Mutating a minibinder against an ASCH domain-containing protein

The target is an ASCH domain-containing protein from Niallia.

Target sequence: MMHYEMKLYDEYFELVRKKIKKYEIRLNDEKRKVIEKGDTINFSNYSFPNKYITVVVKEKQYFHSFEDILNYTPLNSIGFLGESIESALDKIYKIYNENEERKLGVILLKIEPILIKNTEYNKNTITI

Starting binder sequence: NMPPELRMQIEIMKAYSDDEMRAMLKDPAQRKAMAEKYGQEMADNLFELYENADPALLAFLKSQ

Computed backbone of the complex, before any changes:
């Protein structure tokens, strides 16, 4: 079992915590090519650095494009609540380059939370 | 490298059989005792894990 570190904006972090976001999407770059079923991903929160969710990778699927993923998977389960495919693609392409998408392809990861750390811990907090 | 809280969760899982863990988490007094011993968040994480994970995932985690 290999462990990977990733980050999520608070909006998407909360959707994973609530088990609404059940899939993660990424460019199939060198860092992502090595992720396998049974590996864990530790998602930290950009806004709250001491919060994290550890997930297990249940499935990994390859697609030629993000649009193919969006046609295959309910948008809410990826984290695009109440959005059209066109709106979701616009957001995706603000992050990812279409040339890299064509060269590398994309992945869809089915994720399941196994540990949630949603409490900010102060170094000066002492429990008796 | 595994997150420290995940390591702790796995070590707690190894200390009890699945039947023992489920029985403790179902009994309000024993669940409260687990929360006092390991923290409320850990007790809640264990409850959710044993409620939702299939046996293969539990076995896989305990093998780590």

All structures here are computed, and every verdict on binding comes from a prediction of interface quality, with nothing measured.

Q: What happens with L61A, in helix 5 of the binder?

A: The modelled interaction gets much weaker. L61 packs against target I114, on a strand, whereas the alanine variant cannot be placed on the target with confidence. A methyl group probably falls short of the hydrophobic surface that leucine covers. The starting design remains the parent.

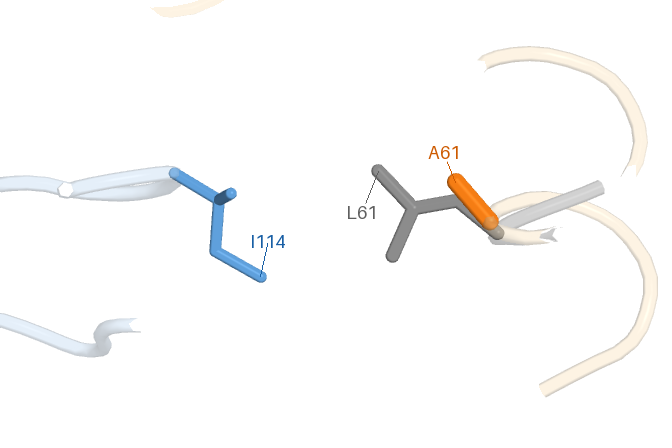
L61A laid onto the parent's pose near target I114, with the old side chain gray, the new one orange and target residues blue. In every panel, a dashed line is a polar contact in that particular model; some don't hold up in repeat predictions, and the text doesn't count them.

Q: How does E5H, in helix 1, fare?

A: It is predicted to be beneficial. Like the glutamate, the histidine hydrogen-bonds to target Y52 and rests against it. Nearby, binder P3 leaves target N42 and Y52 for target H3. A compact ring may suit the tyrosine better than a carboxylate does, though the similar contacts leave the cause uncertain. This variant becomes the parent.

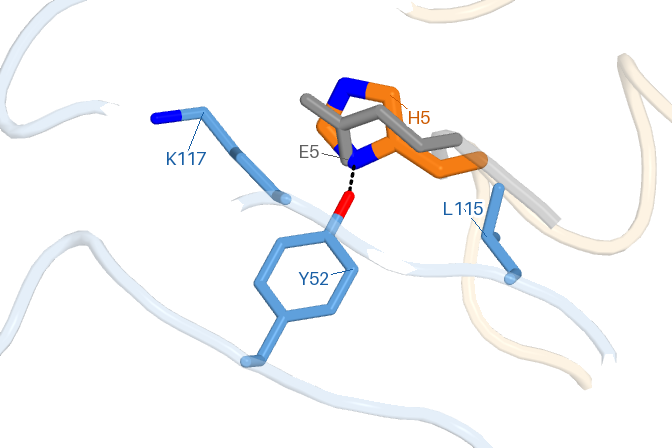
E5H with target Y52, L115 and K117.

Q: What does L6Q, also in helix 1, do?

A: The mutation is predicted to be strongly deleterious. In the parent, L6 lies against target I114; with glutamine, no reliable binding arrangement emerges. A polar amide is costly to bury without hydrogen-bond partners, which may be the difficulty here. The parent keeps L6.

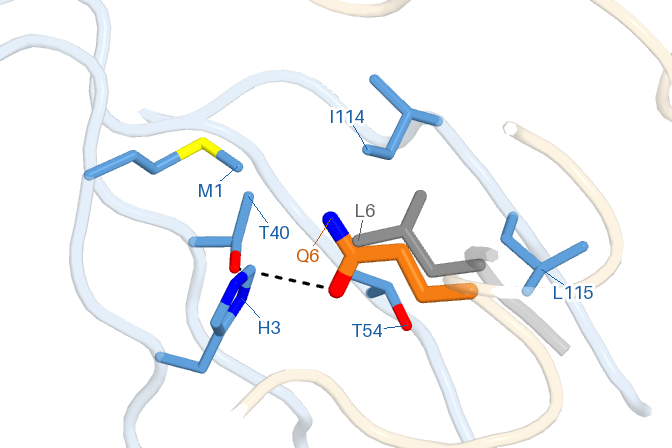
L6Q with target residues including T40, T54 and I114.

Q: And L6H at the same position?

A: Again the modelled interaction is far weaker. Replacing the leucine that touches target I114 with a flat, polar ring leaves the binder's placement uncertain. Together, the glutamine and histidine variants suggest that this site prefers a nonpolar side chain, so L6 stays.

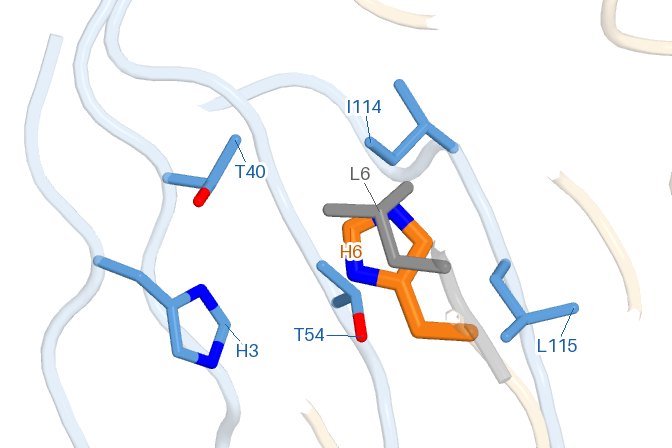
L6H with target residues including T40, T54 and I114.

Q: What follows from Q9P, further along helix 1?

A: Predicted binding drops sharply. Q9 hydrogen-bonds to the backbone of target I114 and packs on target L115; proline keeps only the packing. Binder H5 picks up target N42, binder L6 moves from target I114 to T54, and binder M2 loses target H3. Proline has no hydrogen-bond donor and tends to distort helices, and both properties could contribute. The parent is unchanged.

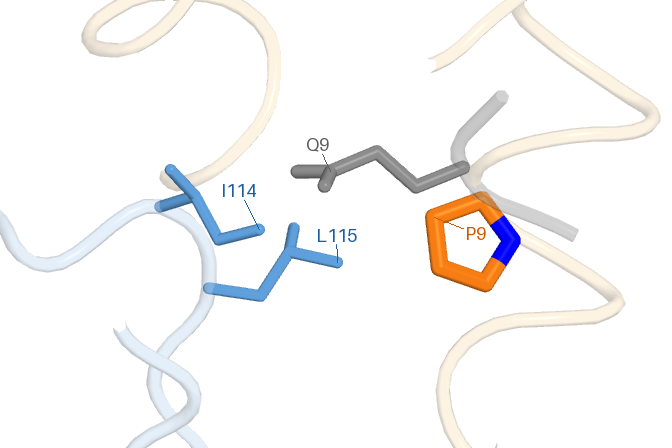
Q9P with target I114 and L115.

Q: How does the binder respond to L61Y in helix 5?

A: Its modelled interaction becomes much weaker. Leucine's contact with target I114 gives way to a complex too uncertain to interpret. Since both the smaller alanine and the larger, more polar tyrosine fare badly, the site appears to need a close hydrophobic fit. L61 is retained.

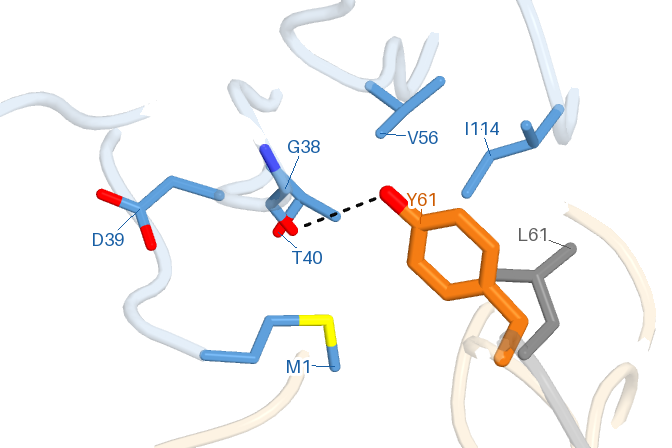
L61Y with target residues including G38, T40, V56 and I114.

Q: What is the effect of N52I, in helix 4?

A: It is predicted to be highly deleterious. N52 only grazes target K19 and E112, yet the isoleucine variant has no dependable docked structure. Such light contacts do not explain the loss, although a hydrophobic side chain may sit poorly beside these charged residues. The mutation is dropped.

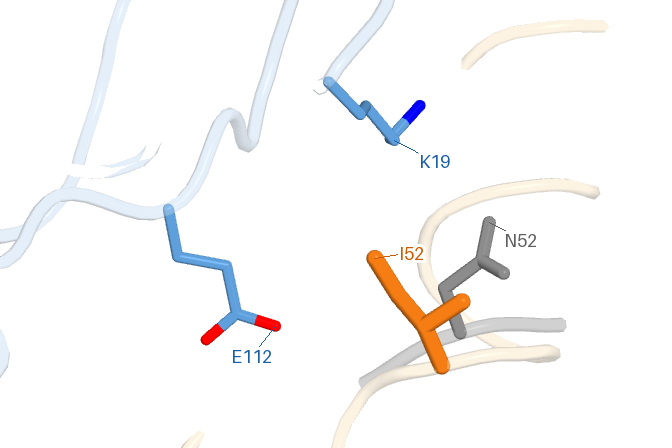
N52I with target K19 and E112.

Q: What about N1D, at the binder's N-terminus?

A: The modelled interaction gets weaker. Asparagine and aspartate both merely brush target H3, so the contacts give no clear reason why the added negative charge is unfavorable. The parent keeps N1.

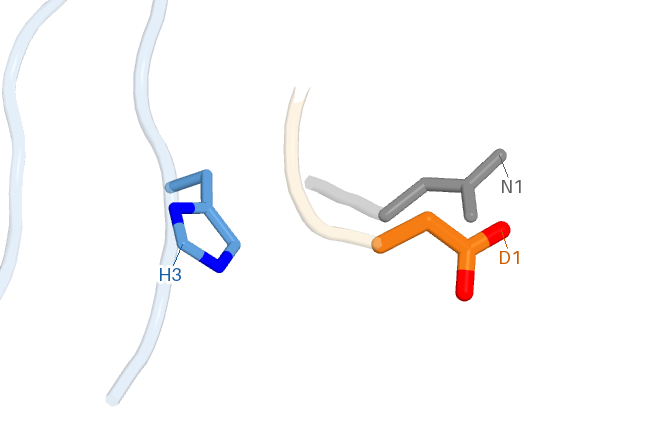
N1D with target H3.

Q: At the other end of the binder, what does Q64Y do?

A: A large loss of binding is predicted. Q64, in the terminal loop, lies against target M1, while the tyrosine variant finds no convincing position on the target. A rigid ring may be harder to accommodate here than flexible glutamine, but that is conjecture. Q64 stays.

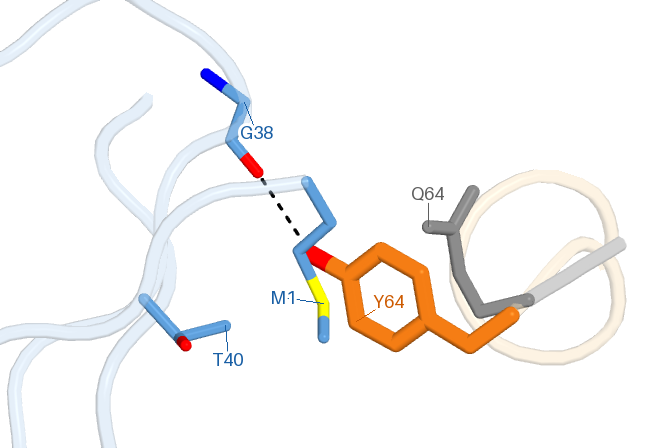
Q64Y with target M1, G38 and T40.

Q: How does E41D, in helix 4, compare with the parent?

A: It is predicted to be neutral. E41 packs on target K117 and hydrogen-bonds to the backbone of target N118. Aspartate, shorter by one methylene, makes no persistent contact, and binder N45 also loses its packing on target I116. These interactions seem to add little, perhaps because water competes for such polar groups. With no gain, the parent keeps E41.

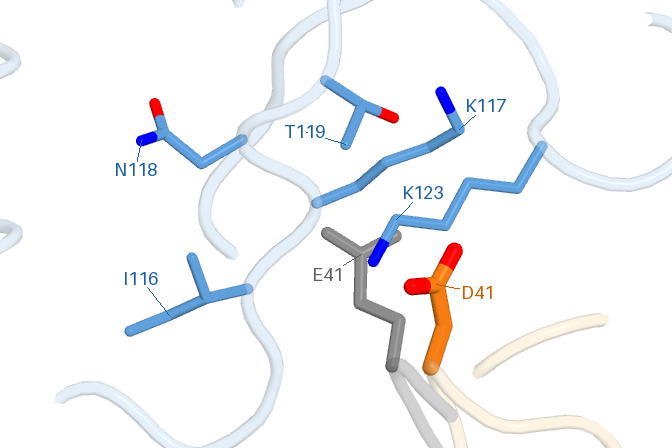
E41D with target residues including K117, N118 and T119.

Q: What comes of P3I, in the loop before helix 1?

A: The modelled interaction weakens greatly. Proline rests on target H3, whereas isoleucine touches target N42 instead. Binder H5 gains packing on target K117, and binder E41 gains a hydrogen bond to target T119. The contacts alone do not account for the drop; proline's rigidity may help position the start of the helix. P3 is kept.

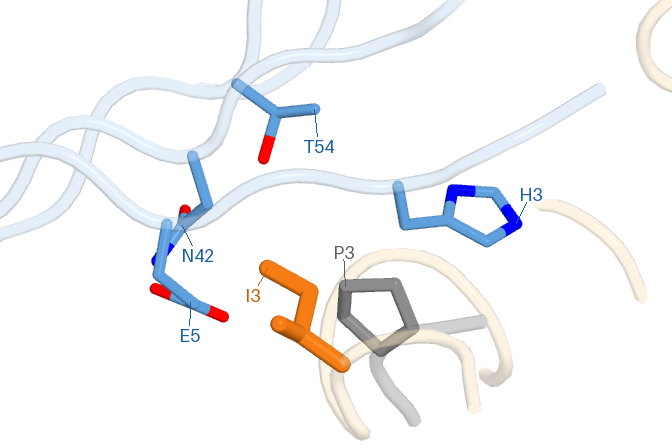
P3I with target H3, E5, N42 and T54.

Q: What does E48S, in helix 4, change?

A: This mutation is predicted to be deleterious. E48 forms a salt bridge with K19 in a target loop, and serine replaces it with a hydrogen bond to the same lysine. Binder E41 gains a hydrogen bond to target T119, but the likely cost of losing the charge pairing is not made up. The parent retains E48.

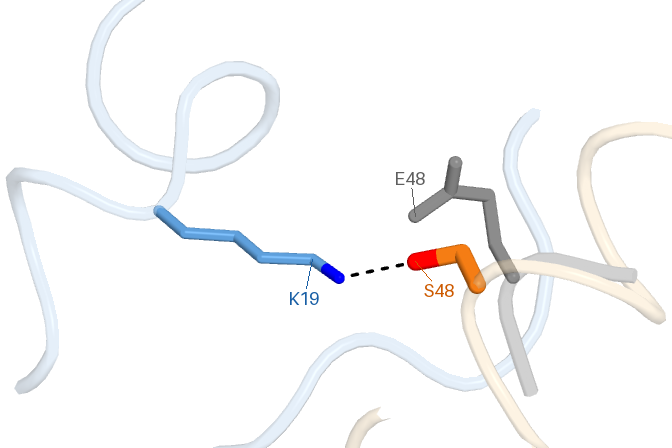
E48S with target K19.

Q: How does N45K, a turn earlier in that helix, turn out?

A: The modelled interaction is much weaker. N45 packs against target L115 and I116 and hydrogen-bonds to the I116 backbone; with lysine, the prediction cannot settle on a complex. A short amide is well suited to pairing with a strand's backbone, while lysine is probably too long and may be repelled by target K117. N45 stays.

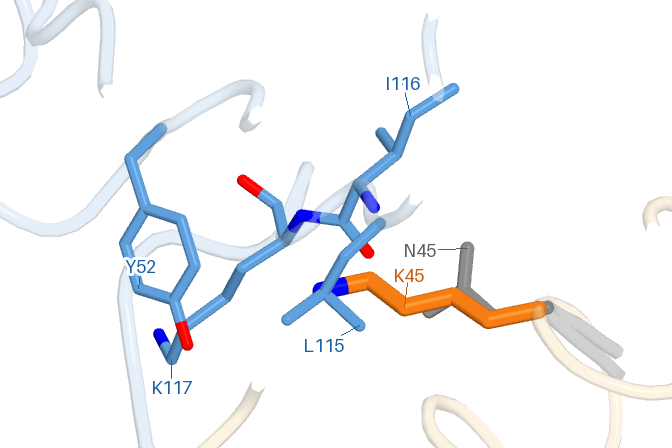
N45K laid onto the parent's pose, with target Y52, L115, I116 and K117.

Q: What happens with F60H, in helix 5?

A: The modelled interaction gets stronger. Phenylalanine packs on target M1 and G38, and histidine preserves this packing while adding a hydrogen bond to the G38 backbone. Glycine leaves its backbone accessible, so a ring that can also hydrogen-bond plausibly suits the spot. The gain comes even though binder L6 loses contact with target I114. This variant, carrying E5H and F60H, is the new parent.

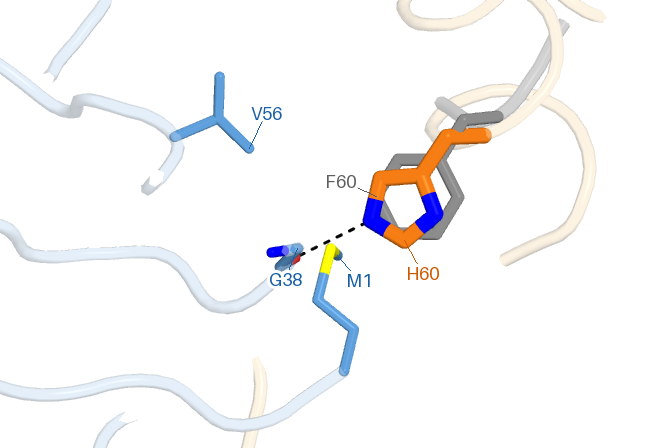
F60H with target M1, G38 and V56.

Q: Back in helix 1, how does Q9Y fare?

A: The prediction is for a beneficial effect. Tyrosine keeps glutamine's hydrogen bond to the backbone of target I114 and its packing on target L115, and now packs against I114 as well. Binder L6 gains target T54, while binder M2 loses target H3. The likely advantage is that the ring covers hydrophobic surface while the hydroxyl satisfies the backbone. Q9Y joins E5H and F60H in the parent.

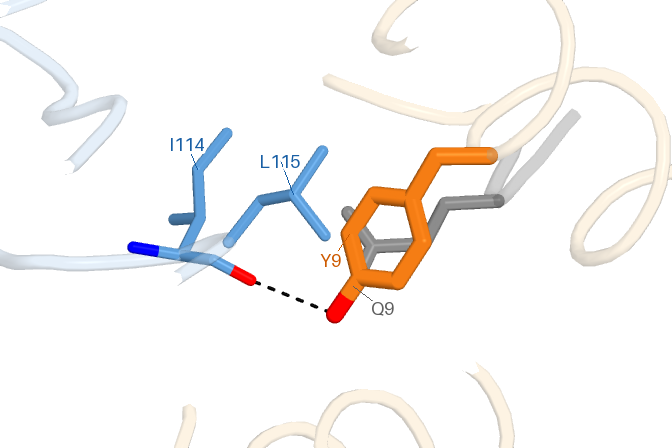
Q9Y with target I114 and L115.

Q: What does Y9M do at that position?

A: Modelled binding gets weaker. Methionine still packs on target I114 and L115 but lacks tyrosine's hydrogen bond to the I114 backbone. Binder L6 loses target T54, while binder M2 regains target H3 and binder H5 gains target T54 and L115. Proline and methionine both give up the backbone bond and both lose ground, which suggests that it matters. Y9 remains.

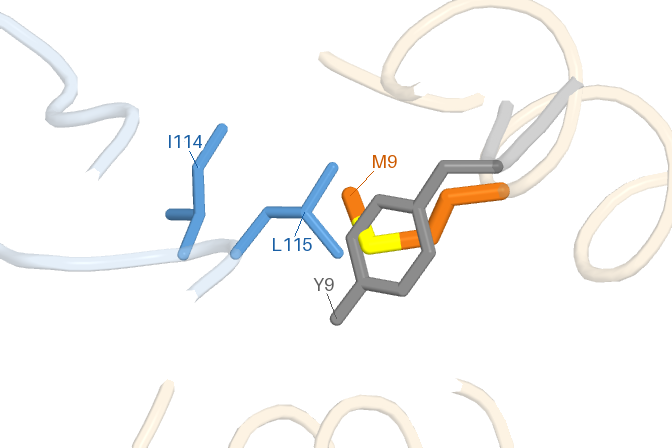
Y9M with target I114 and L115.

Q: What is the result of H5W, in helix 1?

A: It is predicted to be deleterious. In this parent, H5 packs on target Y52 without the earlier hydrogen bond. Tryptophan touches both Y52 and target L115, and binder N1 gains packing and a backbone hydrogen bond with target H3. The added contacts do not explain the decline; the larger ring may simply fit less well. The parent keeps H5.

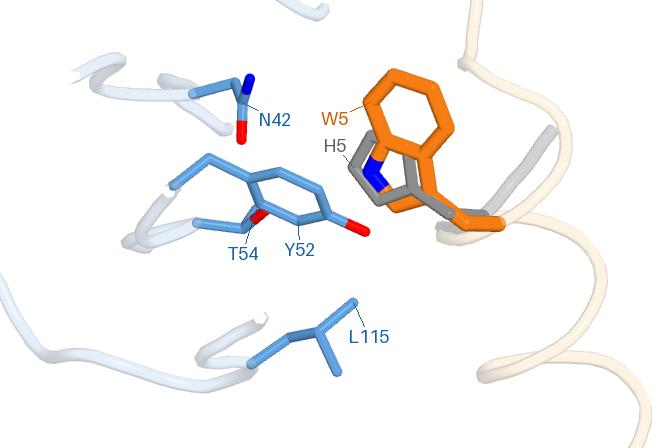
H5W with target N42, Y52, T54 and L115.

The best design overall carries E5H, Q9Y and F60H. Its interface is modelled with confidence, and its predicted interaction is far stronger than that of the starting design.

Final binder sequence: NMPPHLRMYIEIMKAYSDDEMRAMLKDPAQRKAMAEKYGQEMADNLFELYENADPALLAHLKSQ

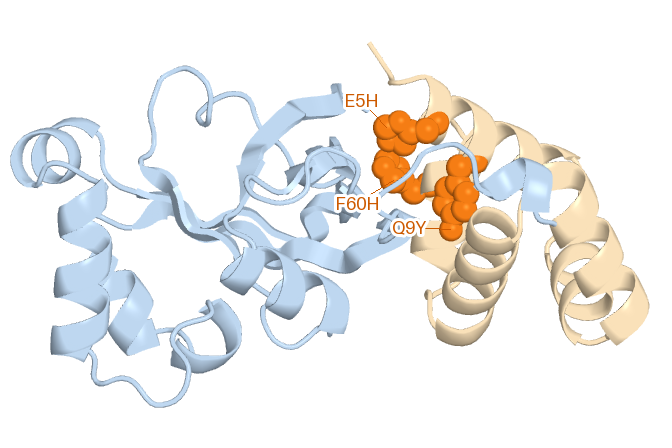
The whole final complex, with the target pale blue, the binder pale orange and the side chains that differ from the start shown as orange spheres.

The predictions favor a binder that covers the hydrophobic strand surface around target I114 and L115 and hydrogen-bonds to the accessible backbone nearby. Leucine is preferred at binder position 61, against target I114, and at position 6, which ends up on target T40 and T54. Binder L49 on target I114 and L57 on target V56 and E112 extend the packing, though neither is tested by mutation.

The favored backbone partners are binder Y9 for target I114, N45 for target I116 and H60 for target G38, each combining a hydrogen bond with packing. Beside target Y52, histidine at binder position 5 does better than glutamate or tryptophan. An acidic residue at position 48 suits target K19; binder D54 similarly pairs with target K58 but is untested. Position 41 tolerates either glutamate or aspartate.

The predictions argue against polar residues at binder position 6, a much smaller or bulkier residue at 61, lysine at 45, and side chains at 9 that give up the backbone hydrogen bond. They also favor keeping N1, P3, N52 and Q64 over the replacements tried, even though these binder residues sit in loops or touch the target only lightly.